The nanobody followed here covers a patch of a stress-response A/B barrel domain-containing protein, where helices and their connecting loops lie beside a beta strand. Much of this surface is nonpolar, with a few charged side chains among the rest.

Target sequence: MIRHLGGFKFKDETTPEQIRYCFSELRAMVGQLPGLLKIEHGPHKSDEGLDEGLEHVFCMTFDSFESRDAYLPHPIHMERVELFGLYLERAIVLDFEPTPECTAAL

Starting nanobody: QVQLQESGGGLVQAGGSLRLSCAASGRTDSIIAMGWFRQAPGKEREFVAAVNLKSGITYYADSVKGRFTISRDNAKNTVFLQMNSLKPEDTAVYYCAGYVFDSSSGNRFDGLYWGKGTQVTVSS

Predicted starting complex, target first:
């Protein structure tokens, strides 16, 4: 399974209600995009200062790199790109596949 | 910072073909994907086709699949829409769109840019 994860910095004028709306639309992609299994997000909560000023974190789980690649030109995603363009200032996005060899768990 | 200019629209008989072009200028290295949307009078804008400029992966609306082909010429920062077997219901203003993310400016998220549109009219 693939993790498509990163962080967002919203524009200074963006309100908390607008941020909530953006994330509600992000969550709504589940069930509309083939191979998108899960979306998780939340406010950044660390005082370490190693965050580049990013304030919100997200993680999307895809069943494959093929599904993740198909996501980028998909109209459901492009509609969210338009919406986020109104409110989002910066983003960082990273992708990886957690394997059993790269996993430790209780 | 990114401008998109459509061309190639016009009047064509049903069953005919047209080829649309969308030339990008400005900060074209920041464009991740390009695509086409269309809007007929009294209808909402709808997706037609898109391509990831890096991977070449495409996506088509069901209503145009098998009739329309999106392609790119990265050297000219241009995307094309080849429209074959045109039907009267394809009549619309066709808009080029570009997903822009500027990694050279601190990962600035610019969102979706739009061209001004080109009219396609398919007569029966």

Residues are numbered sequentially along each chain, without an antibody numbering scheme. On the target, the patch runs from helical D69, A70 and L72 through a turn at P73 and H74, along a helix from P75 to G85, and past L88 into the strand at E89 to I92. The binder meets it with its variable loops, the CDRs, and part of its framework.

Nothing here has been tested at the bench: all structures and effects on binding are computed predictions. Each round makes one or more swaps in the binder and compares the result with the reference, the best design up to that point.

## Round 1: Y99D

Q: What happens when Y99D puts an aspartate in the binder's CDR3?

A: The modelled interface deteriorates sharply. In the reference, the tyrosine ring rests against H77 and V81 on the target's helix. With aspartate, the binder cannot be placed reliably, so there are no new contacts to read. A short, charged side chain probably cannot cover the valine, and would be costly to shield from water.

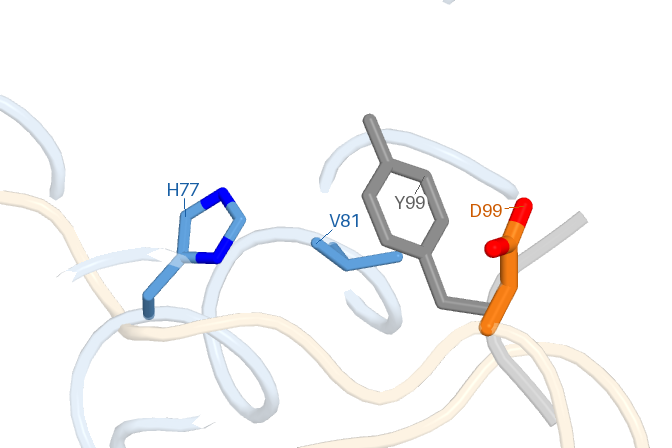
Y99D, overlaid on the reference pose, near target H77 and V81, with the old side chain in gray, the new one in orange and target residues in blue. Here and below, any dashes link polar atoms that lie close in one sampled model; the text counts only contacts that most of the models share.

## Round 2: D110Y+L112H

Q: How does the binder fare with two CDR3 swaps, D110Y+L112H?

A: It fares much worse in the model, and its position on the target becomes uncertain. Binder D110 only grazes target G85 in the reference, whereas binder L112 lies against target M78, V81 and E82. A polar histidine may suit that largely greasy spot poorly, but this pair cannot show which swap is responsible.

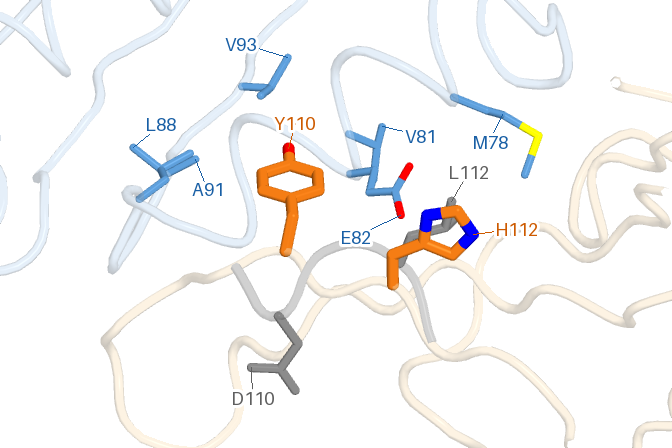
D110Y+L112H, overlaid on the reference pose, with target M78, V81, E82, L88, A91 and V93.

## Round 3: Y99Q+F109K

Q: What follows from Y99Q+F109K, which replaces two CDR3 rings with polar side chains?

A: The modelled interface plainly deteriorates. The glutamine keeps target V81 but loses H77. The old phenylalanine nestles among target V81, F84, G85 and L88, with its backbone hydrogen-bonded to that of E89; the lysine makes no lasting contact.

Binder F101 newly reaches target I92 and V93, but binder N107 loses its backbone bond to target A91, and binder L112 leaves target V81. Reduced nonpolar coverage is a plausible cause, though the swaps cannot be separated.

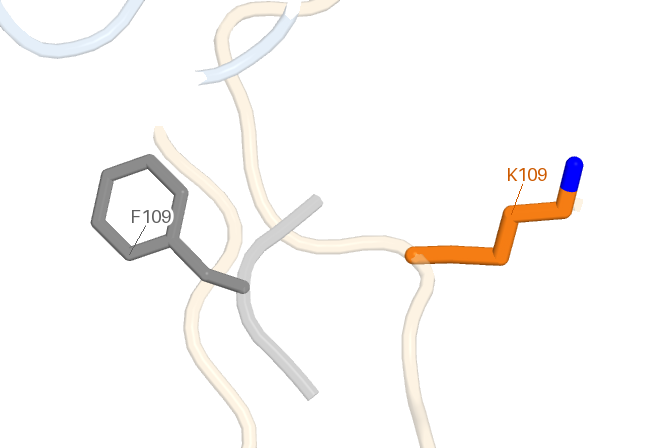
F109K, with the old binder overlaid on the new pose and no target residue near enough to draw.

## Round 4: D110H

Q: What does D110H do on its own?

A: A steep deterioration of the modelled interface follows, leaving no dependable pose. The aspartate's faint touch on target G85 does not explain so large an effect. It may help shape CDR3, or its charge may matter in a way that direct contacts do not reveal.

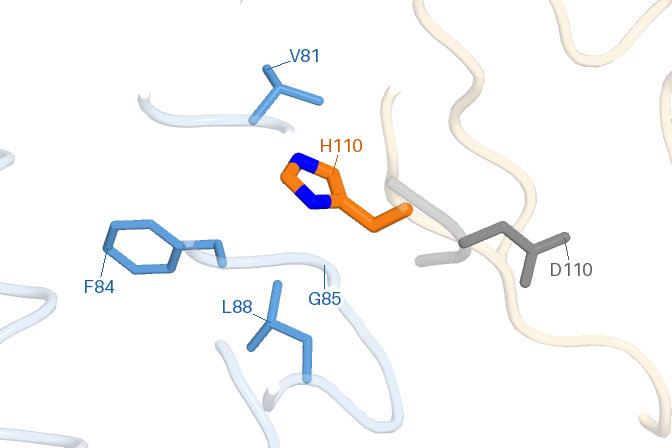
D110H beside target V81, F84, G85 and L88.

## Round 5: F109W

Q: How does the interface respond to a larger aromatic side chain, F109W?

A: In the model it deteriorates severely, and the binder has no clear placement. Tryptophan preserves the aromatic character, but the hollow formed by target V81, F84, G85 and L88 may not accept its shape. A poor fit could also disturb the backbone bond to target E89.

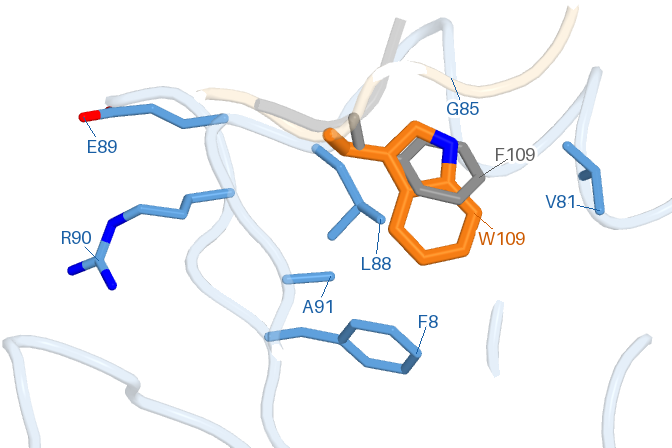
F109W with target F8, V81, G85, L88, E89, R90 and A91.

## Round 6: Y59F+Y99R

Q: What comes of pairing swaps in CDR2 and CDR3, Y59F+Y99R?

A: The modelled interface deteriorates greatly. Binder Y59 hydrogen-bonds to target H74 and leans on H74 and P75. Phenylalanine, lacking the hydroxyl, loses the bond and sits against target A70, P73 and H74. The arginine keeps target V81 but not H77.

Elsewhere, binder I32, N107 and F109 pick up target L72, I92 and R90 respectively, while binder F101 leaves target A91. Those new contacts evidently do not compensate, and either swap could contribute to the decline.

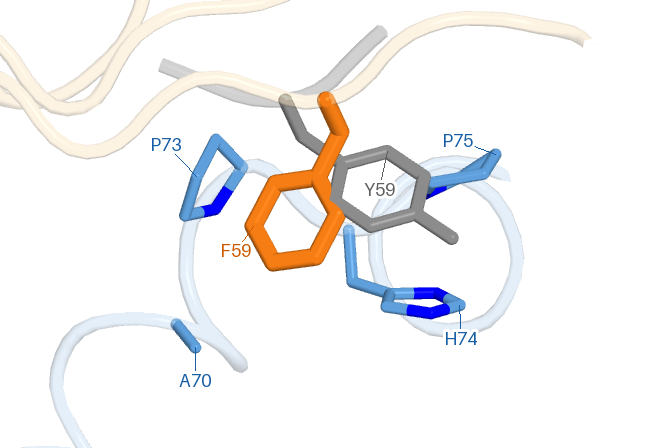
Y59F with target A70, P73, H74 and P75.

## Round 7: A50F+D110S

Q: Where does A50F+D110S, enlarging a CDR2 residue and removing a CDR3 charge, leave the design?

A: It falls far below the reference, with no trustworthy model of the complex. Binder A50 sits against target P73, where a phenyl ring might not fit. However, the binder also gives up D110, whose replacement alone was damaging in round 4, so crowding remains a guess.

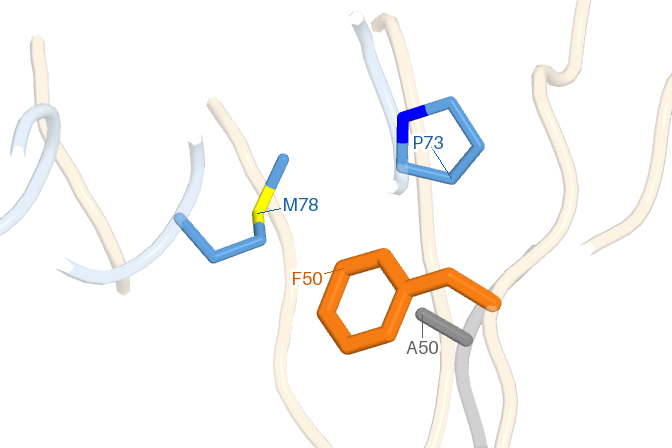
A50F near target P73 and M78.

## Round 8: I32L

Q: What is the effect of exchanging one isomer for another in CDR1, I32L?

A: The modelled interface clearly improves. The isoleucine has no consistent contact, whereas the leucine meets target L72, which binder Y99 now also touches. Leucine branches farther from the backbone, which may bring its methyl groups within reach of this nonpolar partner. I32L is carried into the new reference.

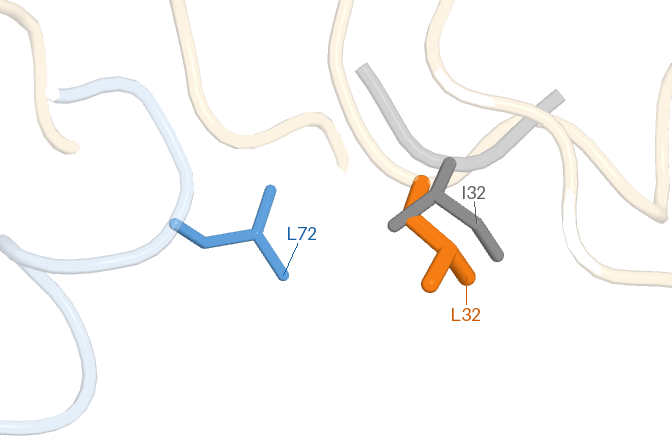
I32L beside target L72.

## Round 9: F109A

Q: What happens when F109A trims a CDR3 side chain to a methyl group?

A: The modelled interface deteriorates drastically, and no reliable pose emerges. Alanine cannot span target V81, F84, G85 and L88 as the ring does. Its backbone could in principle still bond to target E89, but that seems insufficient. Together with F109W, this suggests that the hollow needs a particular size and shape.

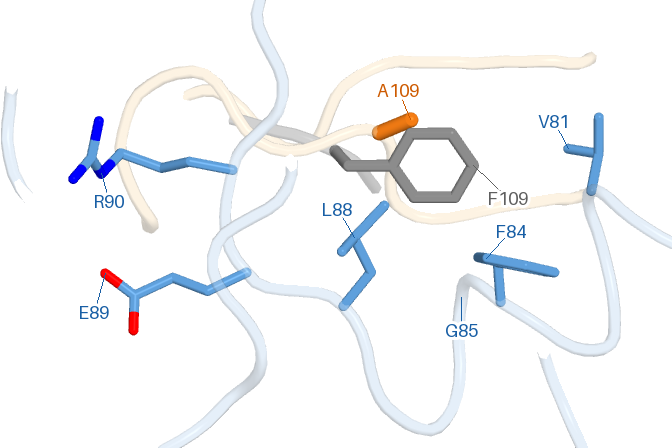
F109A, overlaid on the reference pose, with target V81, F84, G85, L88, E89 and R90.

## Round 10: A33V

Q: How does the design take A33V, a modest enlargement in CDR1?

A: The result is a plain improvement in the modelled interface. Alanine touches only target L72; valine keeps it and adds P73 and M78, probably filling spare room between these nonpolar side chains.

Binder Y59 also gains target P73, while binder N52, I57 and Y99 lose touch with target P73, A70 and L72 respectively. The net effect is favorable, and A33V joins I32L in the reference.

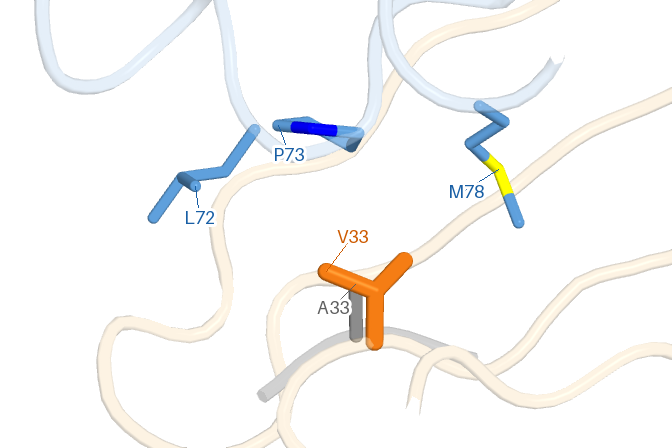
A33V with target L72, P73 and M78.

## Round 11: V51I

Q: What difference does an extra carbon in CDR2, V51I, make?

A: The modelled interface is essentially unchanged. Valine and isoleucine both just brush target P73, so the added carbon appears to find nothing useful to cover. The reference keeps V51.

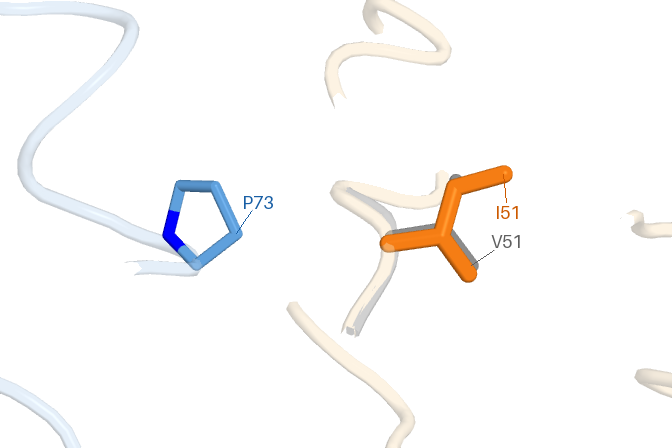
V51I near target P73.

## Round 12: L53W+G111P

Q: What results from L53W+G111P, a tryptophan in CDR2 and a proline in CDR3?

A: The modelled interface improves distinctly. Neither leucine nor tryptophan at binder position 53 holds a steady contact. Binder G111 only skims target V81 and G85, while the proline settles against E82 and G85. Proline also restricts the backbone, which may steady the loop.

Binder N52 gains a hydrogen bond to the backbone of target D69 and regains target P73, and binder I57 returns to target A70. A salt bridge between binder R45 and target E82 is lost. The proline has the more visible role, but neither swap is tested alone. Both enter the reference.

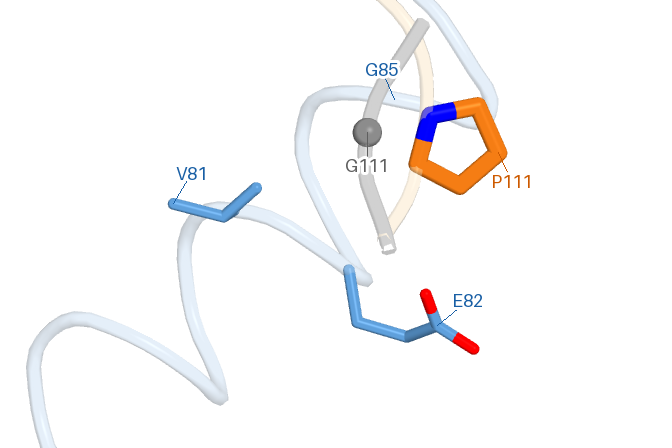
G111P with target V81, E82 and G85.

## Round 13: Y99L

Q: How does an aliphatic side chain compare with the aromatic one in Y99L?

A: The modelled interface holds about level. Leucine gives up target H77 but still covers V81. This suggests that a nonpolar partner for the valine matters more than the ring or its hydroxyl. The reference retains Y99.

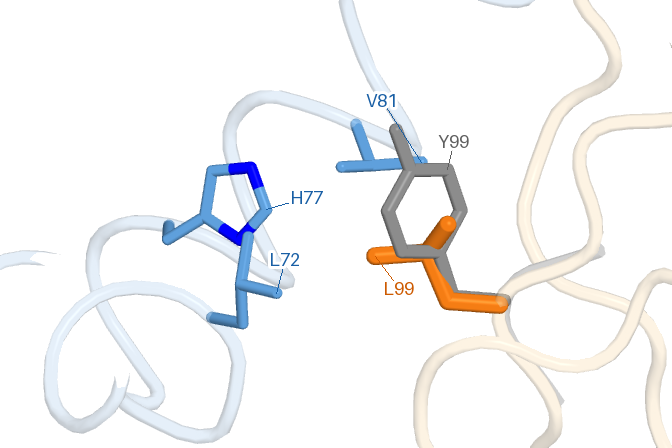
Y99L with target L72, H77 and V81.

## Round 14: V33L+Y59P

Q: What does the combination V33L+Y59P do across CDR1 and CDR2?

A: It makes the modelled interface clearly deteriorate. The leucine retains target P73 and M78 but loses L72. The proline touches only target P73, giving up the tyrosine's contacts with H74 and P75 and its hydrogen bond to H74.

Binder N52 also loses its bond to target D69, and binder I57 leaves target A70. The binder seems to hug this turn less closely, though neither swap can be singled out.

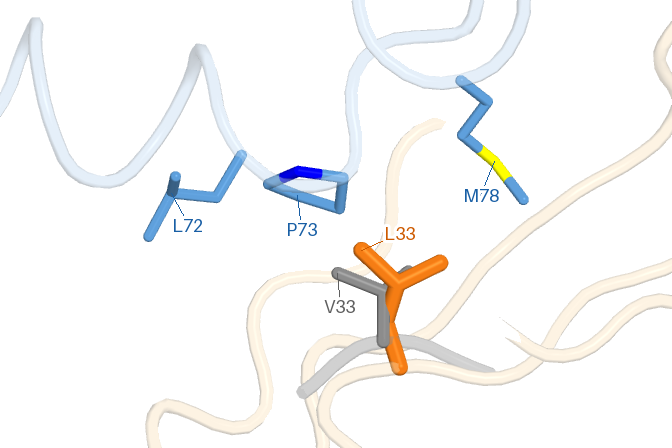
V33L with target L72, P73 and M78.

## Round 15: N52Q+F109L

Q: How do a longer amide and an aliphatic replacement, N52Q+F109L, fare together?

A: The modelled interface deteriorates heavily. The glutamine touches target L72 but loses the asparagine's contact with P73 and its bond to the D69 backbone. Binder F109, which in this reference also reaches target R90, becomes a leucine touching only target G85, without the backbone bond to E89.

Binder P111 trades target E82 for L86, and binder I57 loses target A70. Both ends of the interface are disturbed, so either swap may be costly.

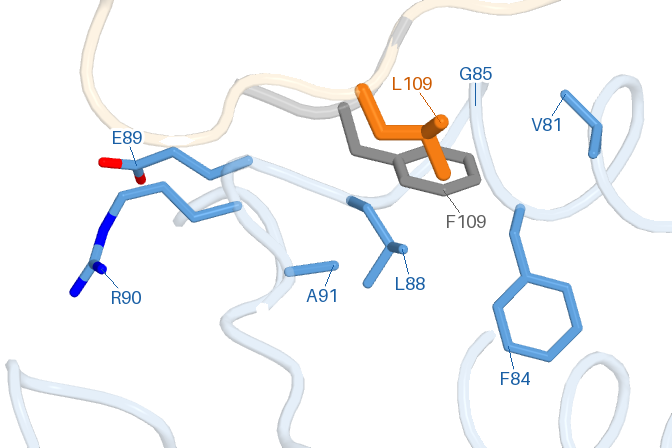
F109L with target V81, F84, G85, L88, E89, R90 and A91.

## Round 16: Y99R

Q: What happens when Y99R is made by itself?

A: There is a clear deterioration in the modelled interface. Arginine touches target H77 and V81 just as tyrosine does, so the contacts alone do not explain it. Since leucine is tolerated here and aspartate is not, a reasonable inference is that this position disfavors charge of either sign.

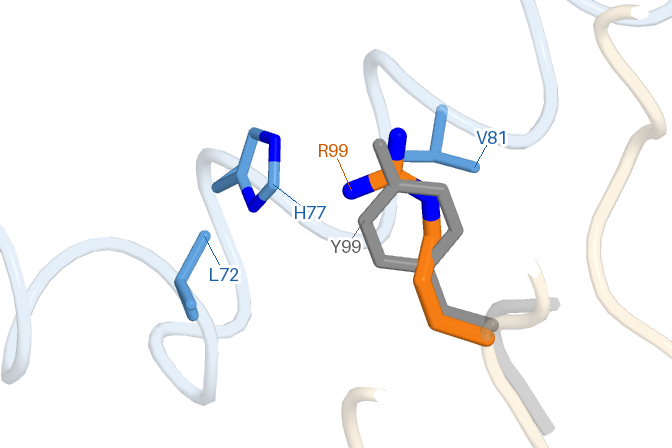
Y99R with target L72, H77 and V81.

## Round 17: I57N

Q: How does the binder respond to a polar side chain in CDR2, I57N?

A: Little changes in the quality of the modelled interface. Asparagine touches target D69 and A70 as isoleucine does. Binder N52 gains target L72 and binder S55 gains target D69, while binder Y59 loses its bond to target H74. This edge of the patch appears to accept either chemistry, and the reference keeps I57.

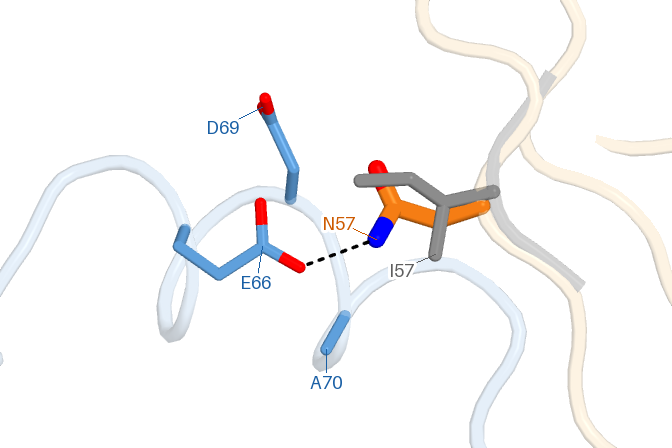
I57N with target E66, D69 and A70.

## Round 18: P111H+L112I

Q: What is the outcome of the adjacent CDR3 swaps P111H+L112I?

A: The modelled interface deteriorates by a wide margin. The histidine leaves target E82 and G85 and merely grazes V81. The isoleucine still meets target M78, V81 and E82, but lacks the hydrogen bond from the leucine's backbone to E82.

The bonds from binder N107 to target A91 and from binder W114 to target E82 also disappear. Binder R45 regains its salt bridge to target E82 and binder S55 touches target D69, without rescuing the design. Either swap may have shifted CDR3.

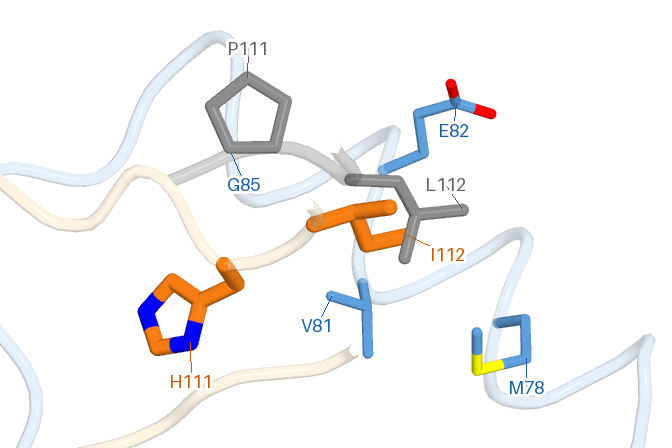
P111H+L112I with target M78, V81, E82 and G85.

## The resulting design

The best design overall is the round 12 reference, carrying I32L+A33V+L53W+G111P. Its modelled interface is greatly improved over the start, and its pose is predicted with confidence.

Final nanobody: QVQLQESGGGLVQAGGSLRLSCAASGRTDSILVMGWFRQAPGKEREFVAAVNWKSGITYYADSVKGRFTISRDNAKNTVFLQMNSLKPEDTAVYYCAGYVFDSSSGNRFDPLYWGKGTQVTVSS

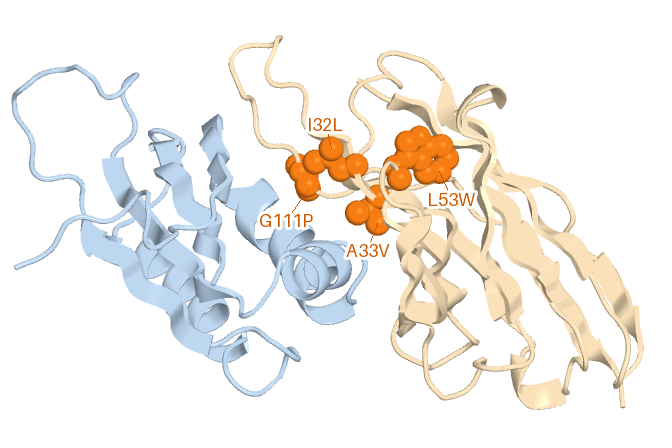
The whole final complex, with the target in pale blue, the binder in pale orange and the side chains that differ from the start as orange spheres.

## What this target wants

The predictions favor closely fitted nonpolar side chains along the target's helix. Binder F109 fills the hollow at target V81, F84, G85 and L88, and neither tryptophan nor alanine can stand in for it. Binder position 99 suits tyrosine or leucine over target V81. Binder L112 covers target M78, V81 and E82, with P111 alongside, while framework F37 and F47 meet target M78 and P75.

Around target L72 and P73, the model rewards small adjustments: leucine at binder position 32 and valine at 33. Binder A50, N52 and Y59 line the same region, although their replacements appear only in pairs. Binder positions 51 and 57 tolerate the swaps tried, and the contribution of binder W53 is unresolved.

The favored design also keeps backbone hydrogen bonds from binder F109 and N107 to target E89 and A91, and bonds from binder L112 and W114 to target E82. The predictions argue against putting a charge at binder position 99, resizing F109, or changing P111 and L112 together as in round 18. They also favor keeping binder D110: it hardly meets the target, yet every design that replaces it has a far poorer modelled interface.